# Reading a minibinder interface on a Chloroflexota nucleotidyltransferase

The target was a nucleotidyltransferase from Chloroflexota, or possibly one domain of that protein. Its binding site lay mostly on helices, with a short stretch of loop, and mixed charged, polar and hydrophobic side chains.

Target sequence: MERVRERLDEALKALATLDKLVGLPKPTDIERDAAIQRFEYTFEMTWKAAQAYITDQGLLEASSPKNVIRASFKAGLFDEETAEKFMRLVNDRNSTVHTYKEEFAIQLYTRLAGHAALLRLWLVEIQMRIE

The binder was a helical miniprotein of 83 residues.

Starting binder sequence: SLSMREQLKYYSDEFLEILFEFQKTMDMDLFDEAFELLKKKFPGADKNEFRDEISKFLGKWDLYHGTDDEEEFFEAFKEFLKQ

Modelled complex:
Amino acid sequence: MERVRERLDEALKALATLDKLVGLPKPTDIERDAAIQRFEYTFEMTWKAAQAYITDQGLLEASSPKNVIRASFKAGLFDEETAEKFMRLVNDRNSTVHTYKEEFAIQLYTRLAGHAALLRLWLVEIQMRIE
Amino acid sequence: SLSMREQLKYYSDEFLEILFEFQKTMDMDLFDEAFELLKKKFPGADKNEFRDEISKFLGKWDLYHGTDDEEEFFEAFKEFLKQ
């Protein structure tokens, strides 16, 4: 439980840094690249917090982001439509090795505000369950 | 003009194979290659619409499937397009 709270605090701090950079109408290349990097880090912290929560609750152990999402869905943390959006978020995270393709990086940036909202939803749901 | 979902119904075997490899690797070169195959049949195809439809399909596939079974993947894609 205390480890879950620590990971939640770290994830929420990371998310705050990402929130400052998403949704800009005309981001510079530097702002865009920083937002993608903050997305990568925030995602890592978020799914690790969720993994810690799943483990603390004695649920099926999940060692990958997609398995943690499946476990979270089965535990009722979010509905099916939201779980599908989380899968799309993970696929975007796995594709960030290709952000050297400017067109992809520009398109990914347009989705980061939605991804940040999804990550907040996940963290808030865990937070509510641990009070 | 045809919706992206209707355009995707004109997939080739080559398109399906590339899409299957894309879902395994998330290699954007494969994504671009799949889109170029679609563009050969539909030169006015919108890449953002293509990305959105493929992302929707893969989200559904990833949620319920944990295997790299090619035949299941092809059947899931065909079923997705019927909706």

At the start, the binder's fourth helix ran from target E103 and Q107, past R88, to the surface around A83 and M87. Its third helix and the preceding loop faced the target between N91 and F104. Each round mutated the running best, meaning the best design up to that point, and was judged against it. All structures and effects on binding described here were predicted by computer, and none was measured in a laboratory.

## The fourth helix and its flanks

Round 1 introduced L63P. Binder L63, near the end of the fourth helix, rested against target F73, A83 and M87. The predicted interaction lost a great deal of strength against the starting design, which remained the running best.

The variant could not be placed on the target with confidence, so its contacts were unknown. Proline lacks both leucine's reach and a backbone amide hydrogen, so it probably gave up hydrophobic contact and disturbed the helix as well.

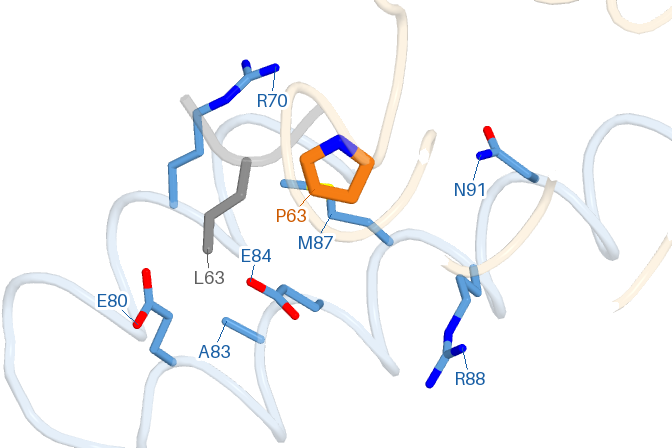
L63P is overlaid on the earlier pose near target A83, E84 and M87, with the old side chain in gray, the new one in orange and target residues in blue. These views use one predicted model apiece and draw its polar contacts as dashes; the discussion ignores those that don't recur across predictions.

Round 2 tried M28E/D62L. Binder M28 lay against target S95 and F104. Binder D62 touched target K66 and M87, formed a salt bridge with K66, and hydrogen-bonded to N91 and, through its backbone, to R70. With the pair introduced, the computed affinity fell, and neither mutation was kept.

E28 touched target K101 and F104 and made a backbone hydrogen bond to T99. L62 preserved the packing and the backbone bond but lost the salt bridge and the bond to target N91, while binder H65 lost its backbone bond to target R70. Either a charge beside an aromatic ring or the missing polar bonds could have been responsible.

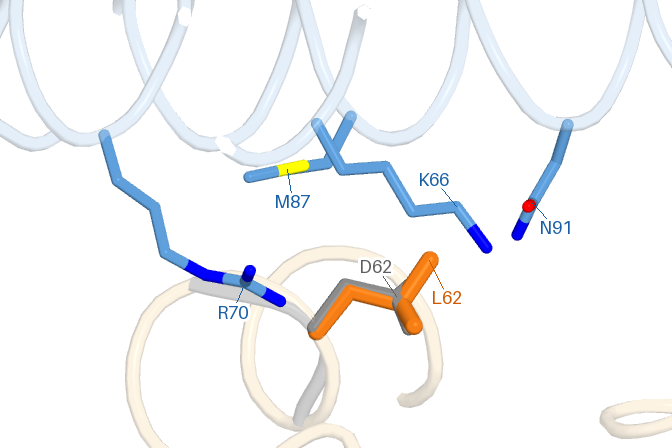
D62L is shown with target K66, R70, M87 and N91.

Round 3 brought R51H/H65K. Binder R51 leaned on target Q107, close to the like charge of R111, and binder H65 made the backbone bond to target R70. Applied to this binder, the pair was predicted to be beneficial, and the variant became the running best.

H51 only grazed target D92 and R111, and K65 made slight contact with target R70. Since histidine is mostly uncharged, relief of repulsion from R111 was a plausible cause, although the two mutations were never separated. A design can evidently improve without gaining a bond.

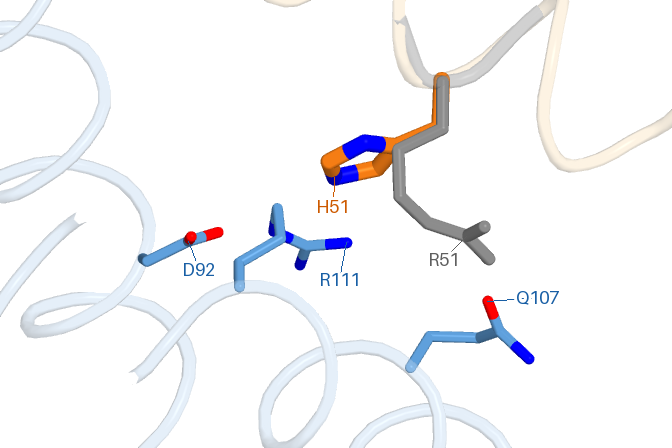
R51H is shown with target D92, Q107 and R111.

## The rim and the surface beyond it

Round 4 made K82N in the binder's fifth helix, where the lysine had no lasting contact with the target. The mutation appeared to improve modelled binding and was carried forward.

N82 made no lasting contact either, so the contacts did not explain the gain.

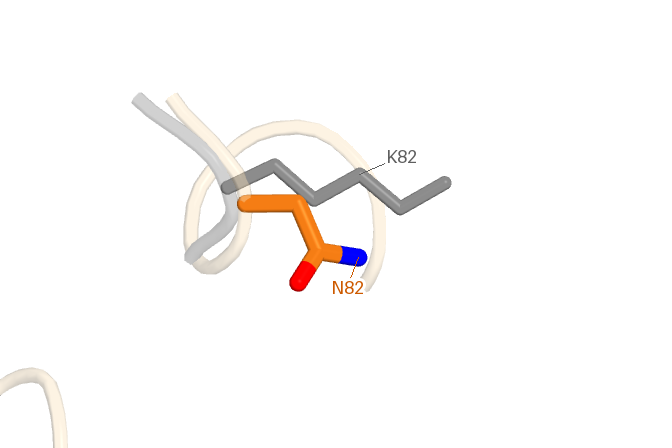
K82N is shown with no target residue near enough to be drawn.

Round 5 combined D29N/L30I/Y64H. Binder D29 formed a salt bridge with target K101, and binder L30 had no regular partner on the target. Binder Y64 lay against target F73 and E80, hydrogen-bonding to the latter. Once these were introduced, the design became a tighter binder in the prediction and took over as the running best.

N29 now held target K101 by a hydrogen bond, and I30 stayed off the interface. H64 kept its packing and bond with target E80 but no longer rested on F73. Elsewhere, binder N48 settled against target Q107 and hydrogen-bonded to it. That new contact may have helped, but no single mutation could be credited.

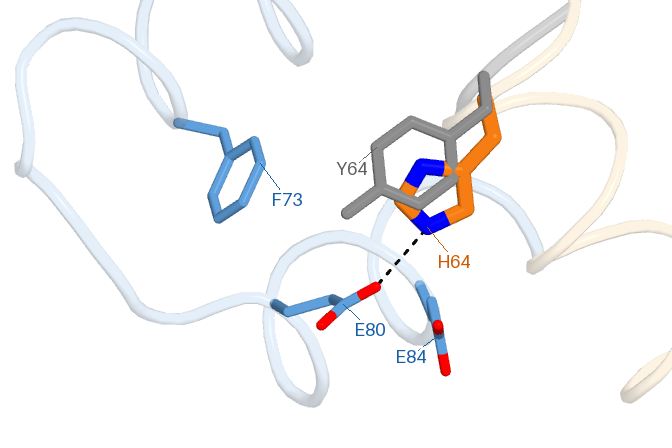
Y64H is shown with target F73, E80 and E84.

## Along the face of the fourth helix

Round 6 introduced H51W/L58N. Binder H51 lightly brushed target D92, F104 and R111, and binder L58 just reached target N91. For this variant, predicted affinity fell steeply relative to the running best, and it was dropped.

W51 pressed against target F104 and R111, while N58 remained at the fringe of N91. Hydrogen bonds from binder M26 to target S95 and from binder N48 to target Q107 disappeared. The bulky tryptophan may have shifted the binder, or asparagine, a poor helix former, may have weakened the fold that leucine supported.

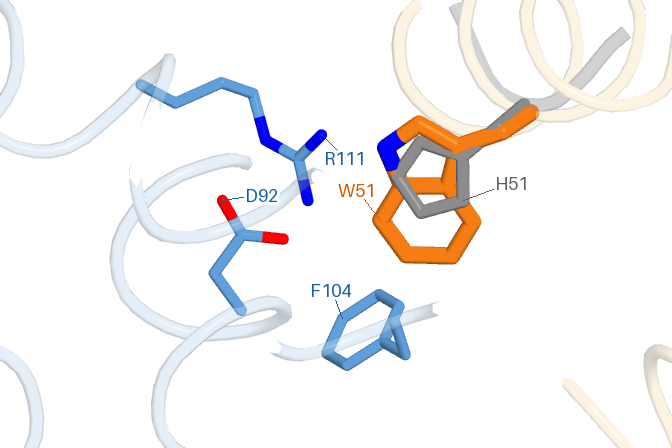
H51W is shown with target D92, F104 and R111.

Round 7 tried K56P/D62E. Binder K56 scarcely met target R88, whereas binder D62 had its network with target K66, R70, M87 and N91. The modelled interaction lost much of its strength against the running best, which stayed in place.

E62 retained those contacts except the hydrogen bond to target N91. P56 still skimmed target R88, and binder D27 gained a hydrogen bond to target T99. A proline in the middle of the main binding helix was a likely culprit, though the longer acid at position 62 may have contributed.

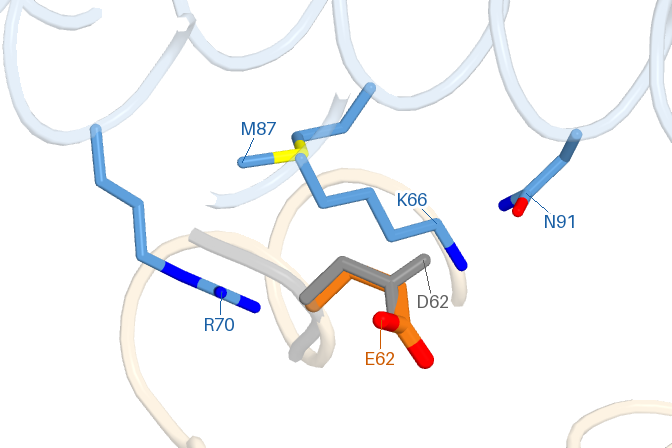
D62E is shown with target K66, R70, M87 and N91.

Round 8 made D32E/K56S/L63E. Binder D32 formed a salt bridge with target K101, binder K56 grazed target R88, and binder L63 sat on target A83 and M87. With the three introduced, expected affinity fell sharply, and none was kept.

No reliable bound arrangement emerged. Placing a carboxylate on a hydrophobic patch costs it water without offering a partner, so L63E was the natural suspect, although it was not tested alone.

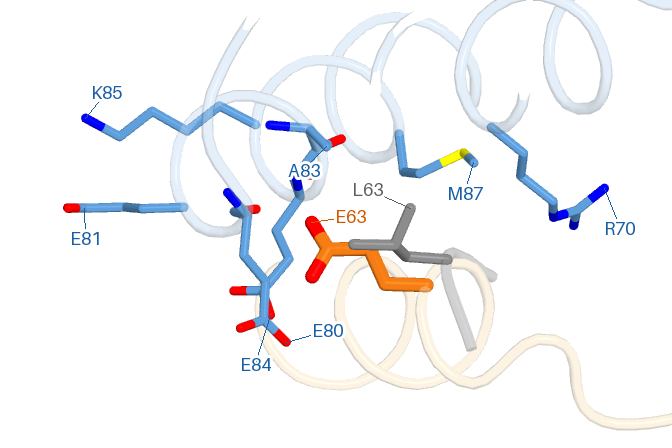
L63E is overlaid on the earlier pose near target E80, A83, E84 and M87.

Round 9 introduced L63I alone, again replacing the leucine that lay on target A83 and M87. It was predicted to be highly detrimental to binding, and the leucine stayed.

I63 still touched both residues and also reached target E84, while binder H64 lost its packing against target E80. These were small changes for so large a loss. Isoleucine branches closer to the backbone and suits helices less well, which suggested that this position depended on shape as well as hydrophobicity.

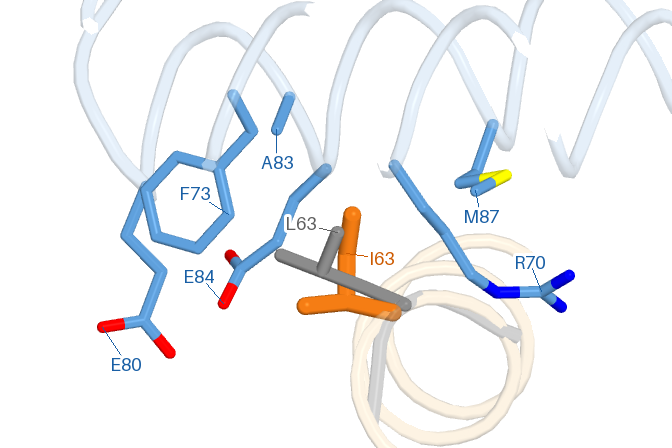
L63I is shown with target F73, E80, A83, E84 and M87.

## The central helix of the target and the loop after it

Round 10 combined M26R/H51Y/E70K. Binder M26, in a loop, lay along target N91, N94 and S95, with a backbone bond to S95. Binder H51 skimmed target D92, F104 and R111, and binder E70 had no persistent contact. The mutations appeared to have essentially no effect on predicted binding, and the running best was unchanged.

R26 kept the methionine's contacts and added hydrogen bonds to target S95 and the backbone of N91. Y51 bonded to target D92 and rested on F104 and R111, while K70 stayed uninvolved. The new bonds may only have repaid the cost of taking polar groups out of water, or opposing effects may have cancelled. The tolerance of tyrosine also argued that an aromatic ring at position 51 was not in itself the trouble in round 6.

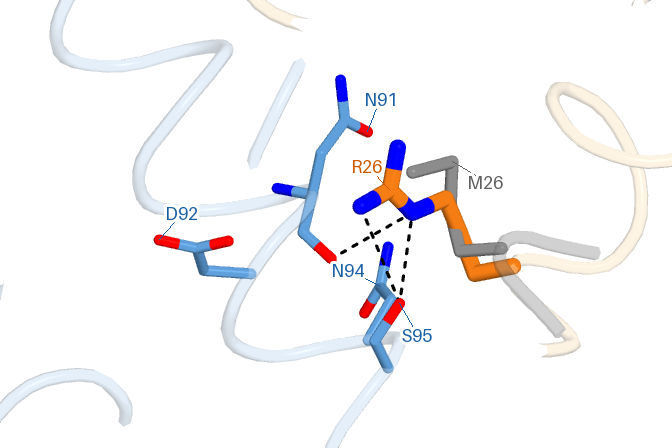
M26R is shown with target N91, D92, N94 and S95.

Round 11 tried N48H/G59F/K60N. Binder N48 touched and hydrogen-bonded to target Q107. Binder G59 lay just within reach of target E84, M87 and R88, and binder K60 leaned on target E84 in a salt bridge. Once these were introduced, the design became a far weaker binder in the prediction and was set aside.

Its position on the target was too uncertain to read contacts from. Glycine allows helices to approach closely, so a phenylalanine there may not have had room. Loss of the salt bridge or of the bond to Q107 could also have mattered.

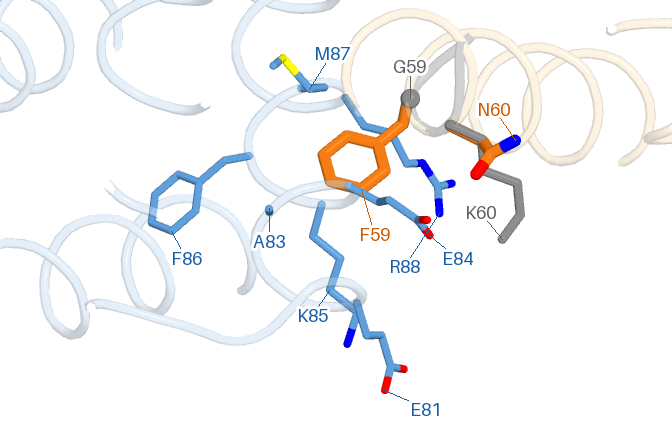
G59F and K60N are overlaid on the earlier pose near target E84, M87 and R88.

Round 12 made D32Q in the binder's third helix, where the aspartate paired with target K101. For this variant, computed affinity stayed about level with the running best, and D32 was retained.

Q32 had no sustained contact with the target, while binder T25 came to rest against target H98. The salt bridge seemed to be worth little, as is common for ion pairs exposed to water, unless the new contact made up for it.

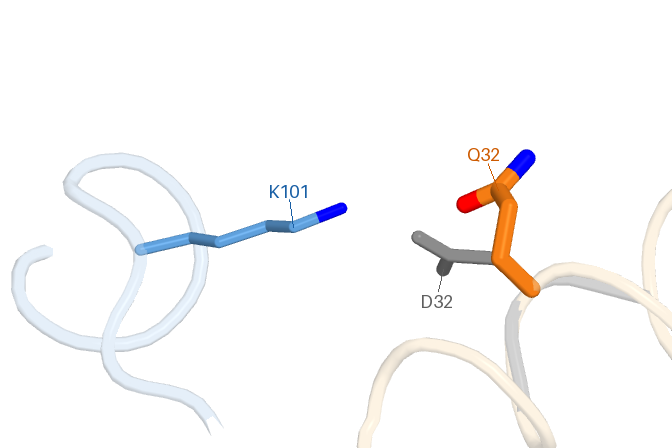
D32Q is shown with target K101.

Round 13 introduced D52N in the binder's fourth helix, where the aspartate formed a salt bridge with target R88. The predicted interaction kept roughly the strength of the running best, and the mutation was not adopted.

N52 hydrogen-bonded to the same arginine. A neutral side chain of similar shape apparently served about as well as the charged one.

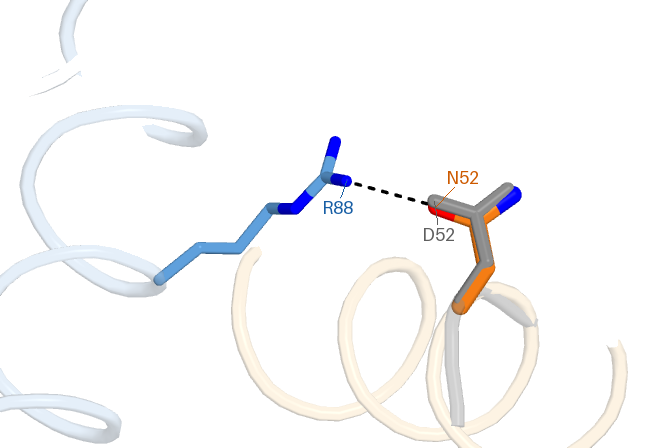
D52N is shown with target R88.

Round 14 tried N29D, restoring the starting residue where binder N29 hydrogen-bonded to target K101. With it introduced, modelled affinity held about steady, and N29 remained.

D29 formed the salt bridge again. Because this reversal made so little difference, the gain in round 5 probably came from L30I, Y64H or the two together.

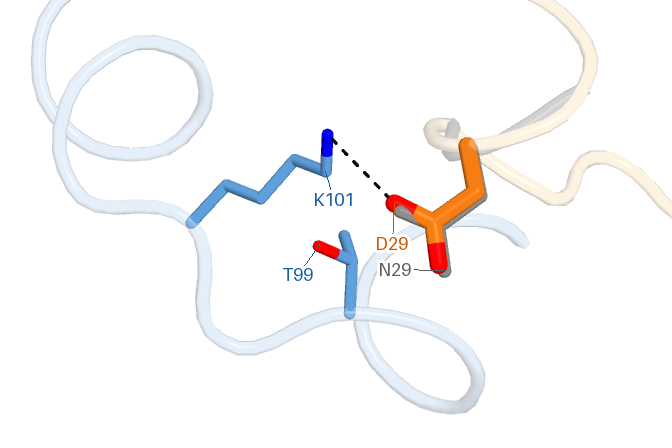
N29D is shown with target T99 and K101.

## The hydrophobic contacts

Round 15 made L63Q at the binder leucine that covered target A83 and M87. Applied to this binder, it was predicted to be severely detrimental, and it was discarded.

The variant found no dependable placement on the target. Glutamine is uncharged and comfortable in helices, so neither charge nor a broken helix was needed to explain a loss here. Its polar amide was probably a poor match for the alanine and methionine surface.

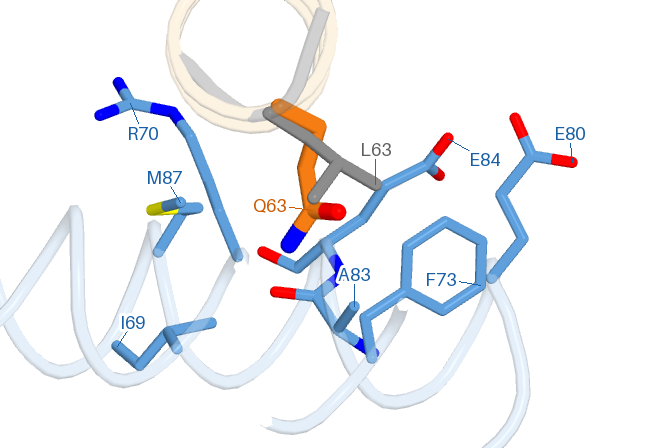
L63Q is overlaid on the earlier pose near target F73, A83 and M87.

Round 16 introduced M28E alone, replacing the binder methionine that lay against target S95 and F104. It appeared to impair computed binding, and the running best stood.

E28 turned toward target Y100 and K101, hydrogen-bonding to the backbone of K101. Binder N29 lost its bond to that lysine, and binder K47 and N48 lost their packing against target E103 and Q107, respectively. A flexible nonpolar chain probably suited F104 better than a carboxylate did. M28E could therefore have accounted for the loss in round 2, leaving the effect of D62L unresolved.

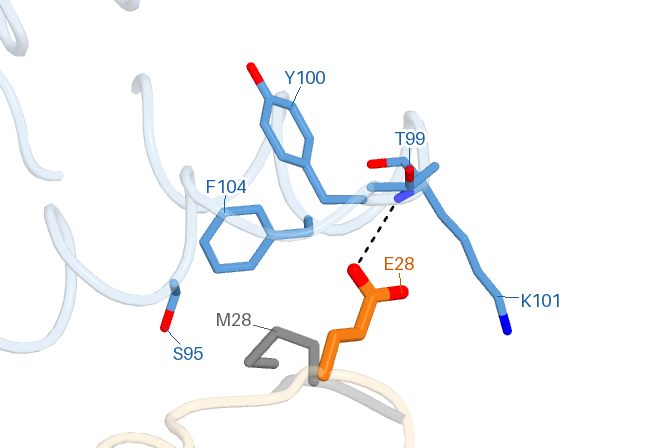
M28E is shown with target S95, Y100, K101 and F104.

## The interface as a whole

The overall best was the design from round 5, carrying D29N/L30I/R51H/Y64H/H65K/K82N. It was predicted to bind far better than the starting design, and its interface was modelled with confidence.

Final binder sequence: SLSMREQLKYYSDEFLEILFEFQKTMDMNIFDEAFELLKKKFPGADKNEFHDEISKFLGKWDLHKGTDDEEEFFEAFKEFLNQ

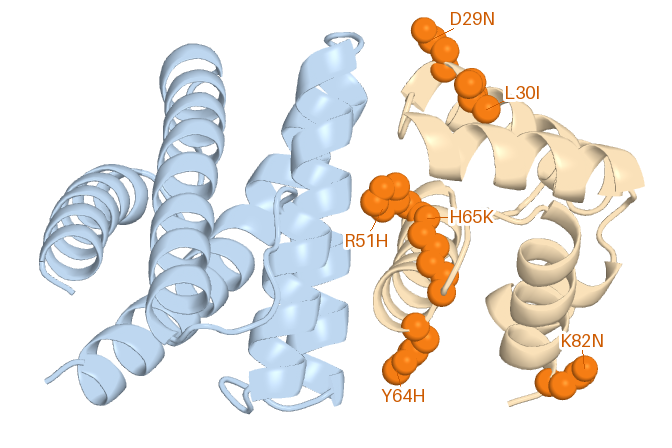
The final complex is shown with the target in pale blue, the binder in pale orange and the side chains that differ from the start as orange spheres.

The predictions most clearly favored leucine at binder position 63, against target A83 and M87, where even isoleucine was a poor substitute. They also favored methionine over glutamate at position 28, against target S95 and F104. Around these hydrophobic contacts, the best design paired binder D62 with target K66, R70 and N91, K60 with target E84, H64 with target E80, K47 with target E103 and N48 with target Q107, although their separate contributions were not isolated.

At binder positions 29 and 32, facing target K101, and at 52, facing target R88, an acid or a neutral amide did about equally well when changed one at a time. Near target R111, the predictions leaned toward a largely uncharged residue such as histidine or tyrosine at position 51, on evidence from combined mutations only. They disfavored polar or charged replacements for the two hydrophobic anchors and every variant with a proline in the fourth helix. With less certainty about the cause, they also counted against tryptophan at 51 together with asparagine at 58, and against a bulky residue at 59 together with the loss of N48 and K60.